# Shaping an antibody Fv against a HicA family toxin

The starting design is an antibody Fv, with chains VH and VL, that sits across the loops and neighbouring helices of a bacterial HicA family toxin from a type II toxin-antitoxin system.

Target sequence: MSKQVLAALLRIGWSIERKAGGSHKVLSRPDWAKVVFAFHDGEEIGPKMLARIAKRTGLKPEDL

Starting design: VH: QVELVQSGAEVKKPGESLKISCKGSGYTSTNFFFGWVRQAPGKGLEWMGIIFLRSSHIRYSPSFQGQVTISADKSISTAYLQWSSLKASDTAMYYCARKNPVTNGKYKVYWGQGTLVTVSS VL: DIALTQPASVSGSPGQSITISCTGTSSDIGDYDGFSWYQQHPGKAPKLMIYEVSKRPSGVSNRFSGSKSGNTASLTISGLQAEDEADYYCSSSNGTEDRYVFGGGTKLTVL

The two are predicted to dock like this:
Amino acid sequence: MSKQVLAALLRIGWSIERKAGGSHKVLSRPDWAKVVFAFHDGEEIGPKMLARIAKRTGLKPEDL
Amino acid sequence: QVELVQSGAEVKKPGESLKISCKGSGYTSTNFFFGWVRQAPGKGLEWMGIIFLRSSHIRYSPSFQGQVTISADKSISTAYLQWSSLKASDTAMYYCARKNPVTNGKYKVYWGQGTLVTVSS
Amino acid sequence: DIALTQPASVSGSPGQSITISCTGTSSDIGDYDGFSWYQQHPGKAPKLMIYEVSKRPSGVSNRFSGSKSGNTASLTISGLQAEDEADYYCSSSNGTEDRYVFGGGTKLTVL
């Protein structure tokens, strides 16, 4: 669920820098490129998309 | 003004334990990282690891995993670096750094003054 | 594993522009925009000069600029001044390992 993924990102040090209409959130972390998180709260995130998020954010399976 | 104050210089023998500290002043927020950086005499900078204060999320650089312990006490805005058994090769200057999230186009890294650790017989 | 290679030294005269390079031995610089530059004067703590490849923190002179091309990042200092004489370190993050590395450092001499 996208809600759990966002919560994990916040726990590893990502911050919501701003909200960009609808479900879009711009996330930031020191020394990382910004990431757009564009998922509705109840949306499921598939394995391929989760892998892309992990690569751009440093999220690991144990952070979930 | 944010300032980081590190504990004083240490002279130790091999095998002794040590815990050094880095205290931030004037903040109630916990939404930032403390990082530890080593600089051996005459050498370059090395990241040792980071801790996200709010969640206590910790990541070590591979060569320091299992060699040191990073911790923090968020009630006093203080980060720690600890050795259970010092080696002569631990002789270095140790810096702490505080990395804040980007807000309103502002991002700054604050640095402590350094803690010199000397380990010799 | 990840290594960042910098020239050991560079030099320039007051008023000139100089460039310090930082090349990764892997694709890390090319894959991530978490690249930073730090300045360190003798006996002092480092100071952040550039973050996210090309962004300056507040309080850093616009004489300092950063860029990236392929696997090489560059720090350019224009209008060189005596106070710019220092060691300069590039640093990068690694998304898959959630860690940071420093380059070996470059000593800038202002002649």

Numbering is sequential along each chain and follows no antibody scheme. All structures and outcomes here are computed, so experiments could tell a different story.

VH Phe33, Lys99 and Tyr107 gather around target Pro30, while VH Lys99 and VL Ser36, Ser93 and Tyr100 meet target Asp31. To one side, CDR-H2 lies along the target from Leu10 to Gly13. Each mutant is made from the best design so far, called the current lead, and compared with it.

## Around target Pro30 and Asp31

What happens with VH F33D and VH V102Q?

Prediction: The mutant scores far below the starting design, which remains the current lead. VH Phe33 rests against target Gly13, Arg29 and Pro30, whereas VH Val102 only grazes target Glu17, Ser28 and Lys34. The mutant cannot be placed reliably. Putting a charge where a ring was packed is a plausible cause, though the mutations are not tested separately.

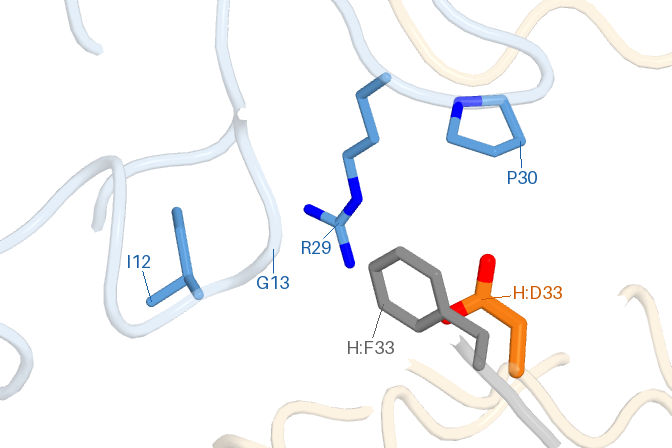
VH F33D near target Ile12, Gly13, Arg29 and Pro30, with the old side chain gray, the new one orange and the target's residues blue. Throughout, dashed lines are the polar contacts of just the one model drawn; the text follows the consensus of the predictions, so the two can differ.

How do VH K99V and VL S36E fare?

Prediction: They are expected to hurt badly, and neither is kept. VH Lys99 lies against target Pro30 and forms a salt bridge with target Asp31, to which VL Ser36 hydrogen-bonds. No trustworthy arrangement emerges for the mutant. Glutamate may repel that aspartate, and valine may be too short to cover the proline.

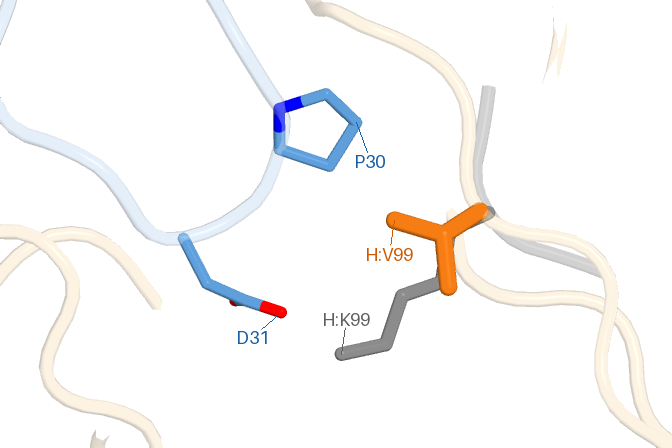
VH K99V laid onto the earlier design's pose, beside target Pro30 and Asp31.

What follows from VL S93G and VL R99Y?

Prediction: The modelled interface improves, and this mutant becomes the current lead. VL Ser93 hydrogen-bonds to the backbone of target Asp31, and glycine makes that link through its own backbone. VL Arg99 has no lasting contact, while tyrosine brushes target Trp32.

Elsewhere, VH Val102 settles against target Glu17, VL Thr96 meets target Lys55, and VL Glu97 forms a salt bridge with target Lys60. VH Asn31 loses its hydrogen bond to target Ser15. The gain may come from CDR-L3 seating differently, but neither mutation can be credited alone.

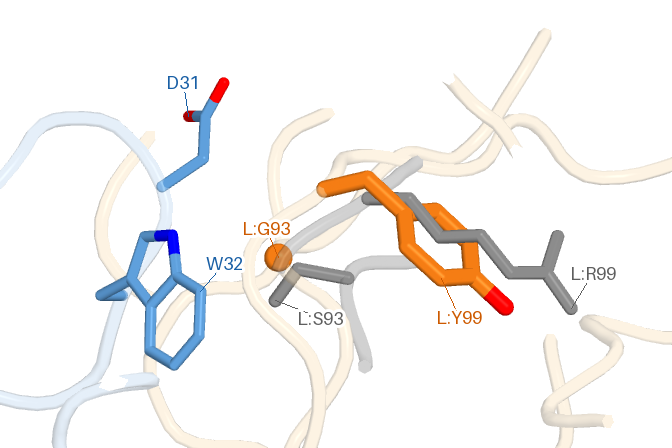
VL S93G and VL R99Y with target Asp31 and Trp32.

## The rings beside target Gly13

What is the effect of VH F52W with VL D28E?

Prediction: The pair scores far below the current lead and is dropped. VH Phe52 sits against target Gly13, and VL Asp28 forms a salt bridge with target Lys55. The mutant's position is too uncertain to assign contacts. Both mutations preserve chemical character while adding size, so one or both sites may have little spare room.

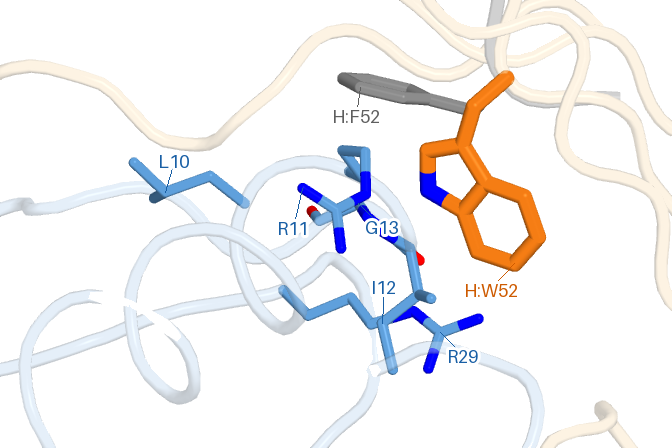
VH F52W with target Leu10, Arg11, Ile12, Gly13 and Arg29.

How does the design respond to VH F33G and VL D28S?

Prediction: The modelled interface deteriorates sharply, so the current lead stands. Glycine removes the ring covering target Gly13, Arg29 and Pro30, and serine removes the charge paired with target Lys55. Either loss could explain why the mutant finds no dependable placement.

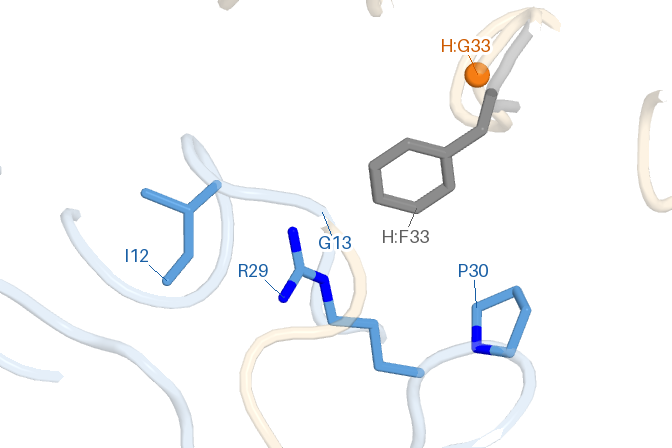
VH F33G laid onto the earlier design's pose, with target Ile12, Gly13, Arg29 and Pro30.

What about VH F52Q together with VL S36Y?

Prediction: This combination is expected to hurt greatly and is set aside. Glutamine puts a flexible polar group where a ring meets target Gly13, and tyrosine is much bulkier than the serine bonded to target Asp31. Lost packing and crowding are both possible, but the mutant complex is too uncertain to distinguish them.

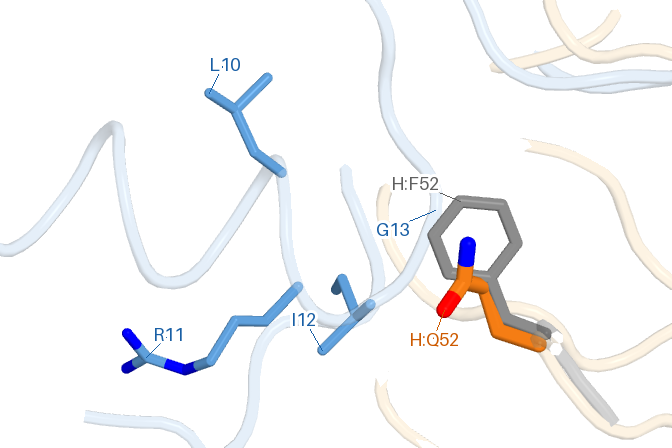
VH F52Q laid onto the earlier design's pose, with target Leu10, Arg11, Ile12 and Gly13.

## The CDR3 tyrosines

What does VL Y100R do?

Prediction: It scores about level with the current lead, which keeps its tyrosine. VL Tyr100 hydrogen-bonds to the backbone of target Pro30 and lies against Pro30, Asp31 and Trp32. Arginine instead touches target Asp31 and bonds to its backbone.

VL Ser36 and Gly93 lose their hydrogen bonds to target Asp31, and VL Asp33 no longer packs against target Ala33. New packing of VH Lys99 against target Asp31 and VL Asp98 against target Trp32 may help offset those losses.

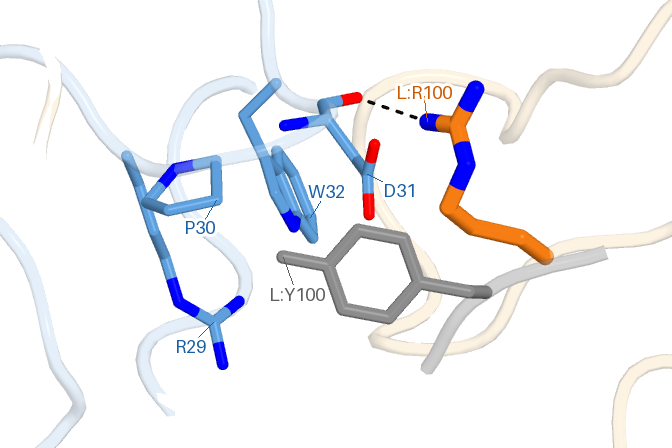
VL Y100R with target Arg29, Pro30, Asp31 and Trp32.

Where do VH G105A and VH Y107R leave the design?

Prediction: The mutant scores below the current lead and is discarded. VH Gly105 skims target Glu17, and VH Tyr107 presses against target Pro30 and Asp31, but neither replacement holds a contact. Also lost are the packing of VH Val102 against target Glu17, that of VL Thr96 against target Lys55, and the salt bridge from VL Glu52 to target Lys34. The missing ring is a likely contributor, though alanine may share the blame.

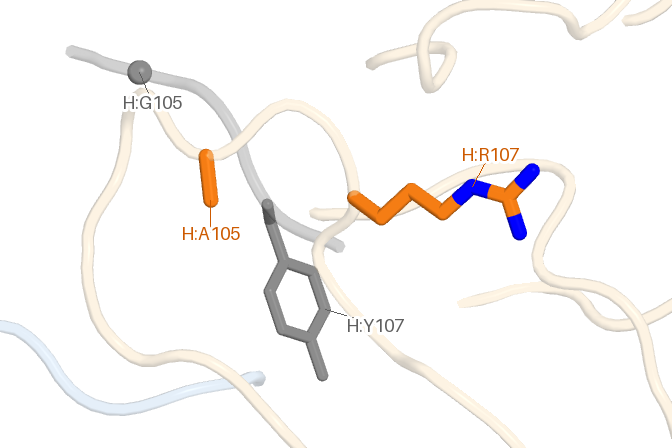
VH Y107R and VH G105A, with the old binder laid onto the new pose and no target residue near enough to draw.

## CDR-H2 and the rim

What comes of VH I50T and VL D31R?

Prediction: The modelled interface holds about steady, and neither mutation is adopted. VH Ile50 only just reaches target Arg29, and threonine makes no consistent contact. VL position 31 has no stable partner with either side chain, which may be why reversing its charge matters little. VL Tyr100 stops packing against target Pro30, without an evident net cost.

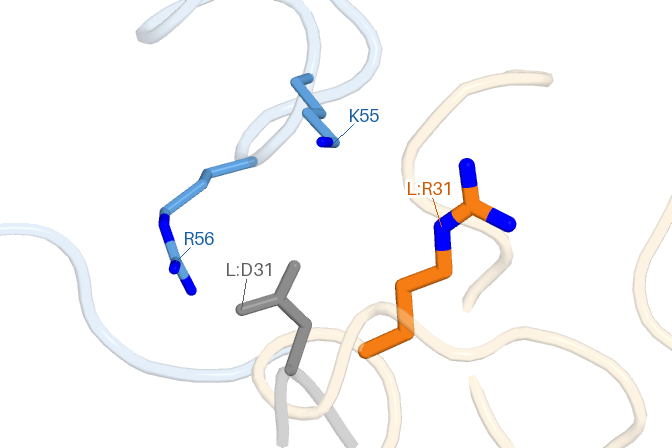
VL D31R with target Lys55 and Arg56.

How do VH F52L and VL G93S compare with the current lead?

Prediction: They score below it and are not carried forward. Leucine still meets target Gly13, as phenylalanine does. The restored serine keeps a hydrogen bond to the backbone of target Asp31 and adds packing against target Trp32. These contacts do not explain the decline.

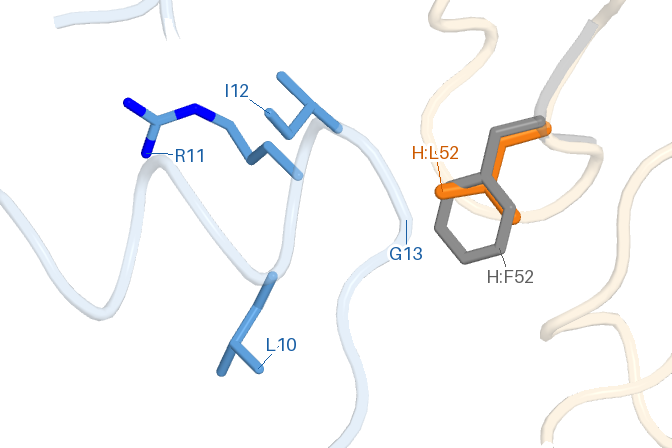
VH F52L with target Leu10, Arg11, Ile12 and Gly13.

What happens with VH R54W?

Prediction: It is expected to make little difference, and arginine stays. VH Arg54 hydrogen-bonds to the backbone of target Leu10, whereas tryptophan leans on target Arg11. One kind of contact appears to substitute for the other at this helix.

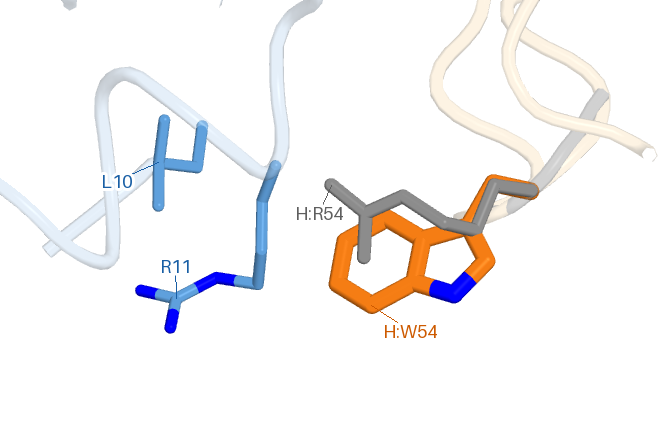
VH R54W with target Leu10 and Arg11.

## The VH surface over target Pro30

What is the result of VH K99N with VL E52D?

Prediction: The modelled interface deteriorates, and the current lead is retained. Asparagine loses the lysine's salt bridge to target Asp31 and scarcely reaches target Pro30. At VL position 52, the salt bridge to target Lys34 fades to a glancing contact, and VH Val102 also stops packing against target Glu17. Both new side chains are shorter, so insufficient reach is a reasonable guess at either site.

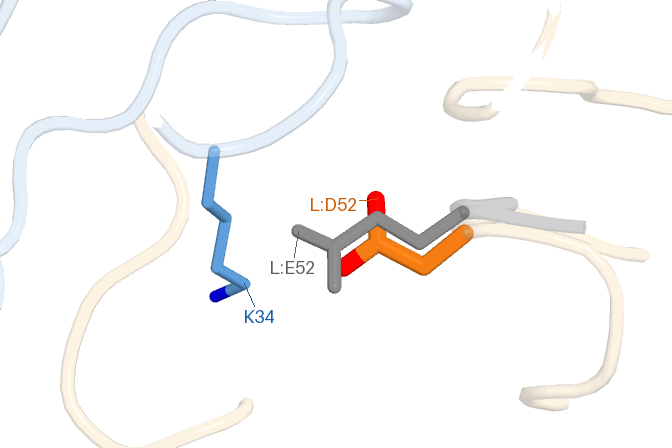
VL E52D with target Lys34.

How does VH F33W fare?

Prediction: This mutation is expected to hurt, so phenylalanine remains. Tryptophan preserves the packing against target Gly13, Arg29 and Pro30 and extends it to Ile12, so the contacts alone do not account for the result. Taken with the aspartate and glycine mutants, it suggests a site fitted to a ring of phenylalanine's size.

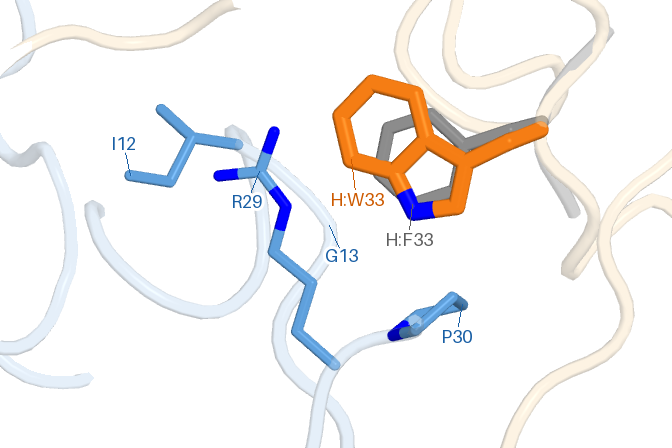
VH F33W with target Ile12, Gly13, Arg29 and Pro30.

What does VH Y107K do?

Prediction: It scores below the current lead and is left behind. Tyrosine covers target Pro30 and Asp31, while lysine finds no regular partner, and VH Val102 again loses its packing against target Glu17. This single mutation isolates VH position 107. As with arginine earlier, a flexible positive side chain seems a poor substitute for a flat ring against proline.

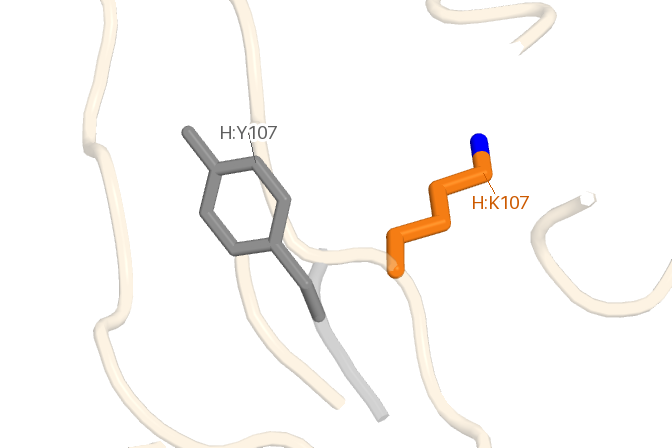
VH Y107K, with the old binder laid onto the new pose and no target residue near enough to draw.

## The VL loops near target Ala33 and Lys55

What follows from VL D33G?

Prediction: The mutant scores above the current lead and takes its place. VL Asp33 rests against target Ala33, whereas glycine only brushes target Asp31, Trp32 and Ala33. The new contacts appear next door, where VL Tyr32 makes a backbone-to-backbone hydrogen bond with target Ala33 and packs against target Lys55 and Arg56. Removing the side chain probably gives CDR-L1 the room or flexibility to settle closer.

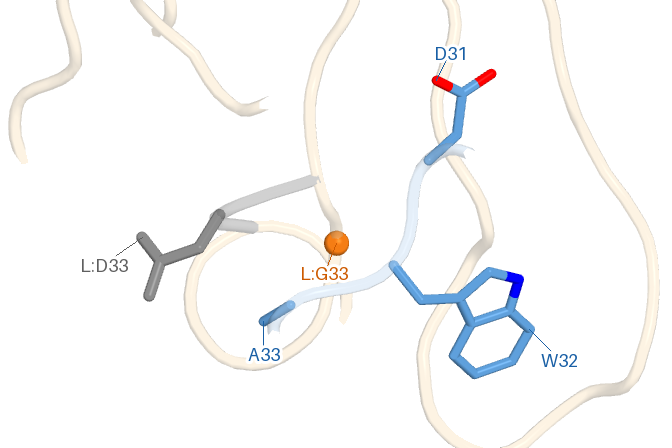
VL D33G with target Asp31, Trp32 and Ala33, the old binder laid onto the new pose.

What about VL G33F together with VL E97P?

Prediction: The modelled interface deteriorates severely, and both are dropped. Phenylalanine, like glycine, makes only faint contact with target Asp31, Trp32 and Ala33. Proline gives up the glutamate's salt bridge to target Lys60. The backbone hydrogen bonds from VL Gly95 to target Gly58 and from VL Thr96 to target Lys55 also disappear.

VH Arg59 loses its salt bridge with target Glu62 and ends up near the positive target Lys60, although VH Phe52 gains packing against target Arg11. Proline may distort CDR-L3, but its effect cannot be separated from that of the phenylalanine.

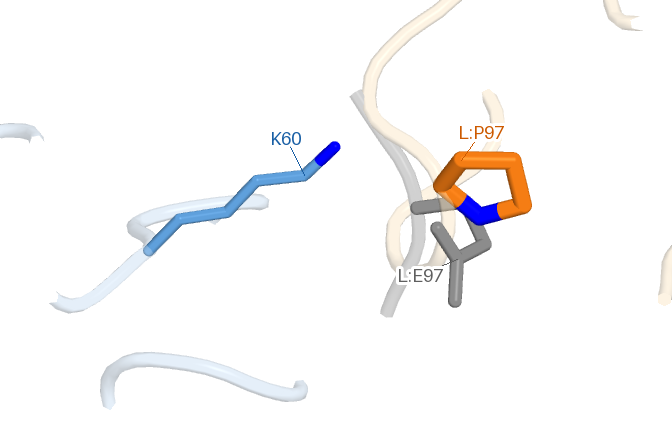
VL E97P with target Lys60.

How does the design respond to VH K99L and VL T96S?

Prediction: The pair is expected to help, and the mutant becomes the current lead. Leucine keeps the packing against target Pro30 while giving up the salt bridge to target Asp31. Serine preserves the threonine's packing against target Lys55 and its backbone hydrogen bonds with target Lys55 and Lys60. VL Tyr100 gains a hydrogen bond to target Arg29.

Leucine may offer nonpolar reach that valine and asparagine lack, without the cost of burying a charge. Neither mutation is tested alone, so the credit remains uncertain.

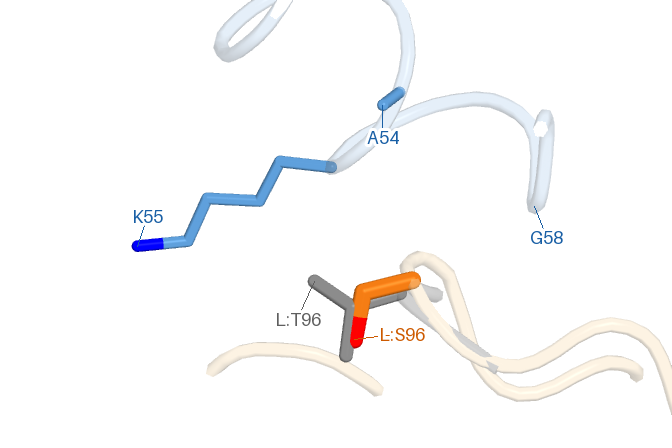
VL T96S with target Ala54, Lys55 and Gly58.

## The whole interface

This last mutant is the best overall and scores far above the starting design, with a confidently modelled interface. It carries VH K99L and VL D33G, S93G, T96S and R99Y.

Final design: VH: QVELVQSGAEVKKPGESLKISCKGSGYTSTNFFFGWVRQAPGKGLEWMGIIFLRSSHIRYSPSFQGQVTISADKSISTAYLQWSSLKASDTAMYYCARLNPVTNGKYKVYWGQGTLVTVSS VL: DIALTQPASVSGSPGQSITISCTGTSSDIGDYGGFSWYQQHPGKAPKLMIYEVSKRPSGVSNRFSGSKSGNTASLTISGLQAEDEADYYCSSGNGSEDYYVFGGGTKLTVL

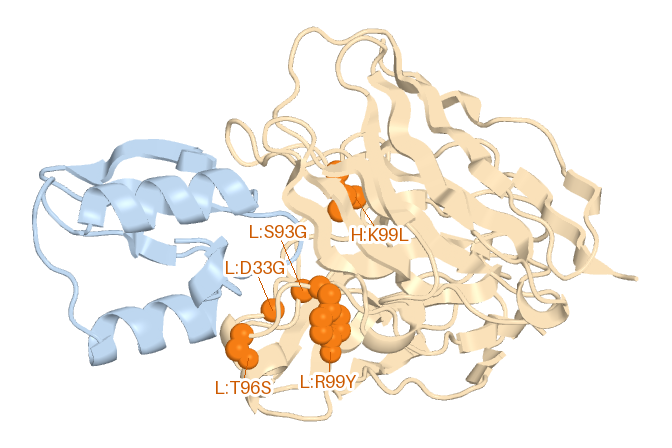
The final complex, with the target pale blue, the binder pale orange and the side chains that differ from the start as orange spheres.

The predictions favor a largely nonpolar cradle for target Pro30, made of VH Phe33, Leu99 and Tyr107, with VH Phe52 beside target Gly13. Around target Asp31 they favor small hydrogen-bonding residues, namely VL Gly34, Ser36 and Gly93, and a salt bridge from VH position 99 appears dispensable. Glycine at VL position 33 seems to let VL Tyr32 engage the target, while VL Gly95 and Ser96 pair with the backbone of target Gly58 and Lys55.

Around this core, the favored design matches charges. VL Asp28, Glu52, Glu97 and Asp98 face target Lys55, Lys34, Lys60 and Arg29 respectively, and VH Arg59 faces target Glu62 and Asp63. There is some latitude too, since VH R54W and VL Y100R are each tolerated.

The clearest things to avoid, according to single mutants, are tryptophan at VH position 33 and lysine in place of VH Tyr107. With less certainty about individual causes, the paired mutants argue against removing the ring of VH Phe33, replacing VH Phe52, using a short side chain at VH position 99, putting bulk or negative charge at VL position 36, altering VL Asp28 or Glu52, and placing phenylalanine at VL position 33 or proline at VL position 97.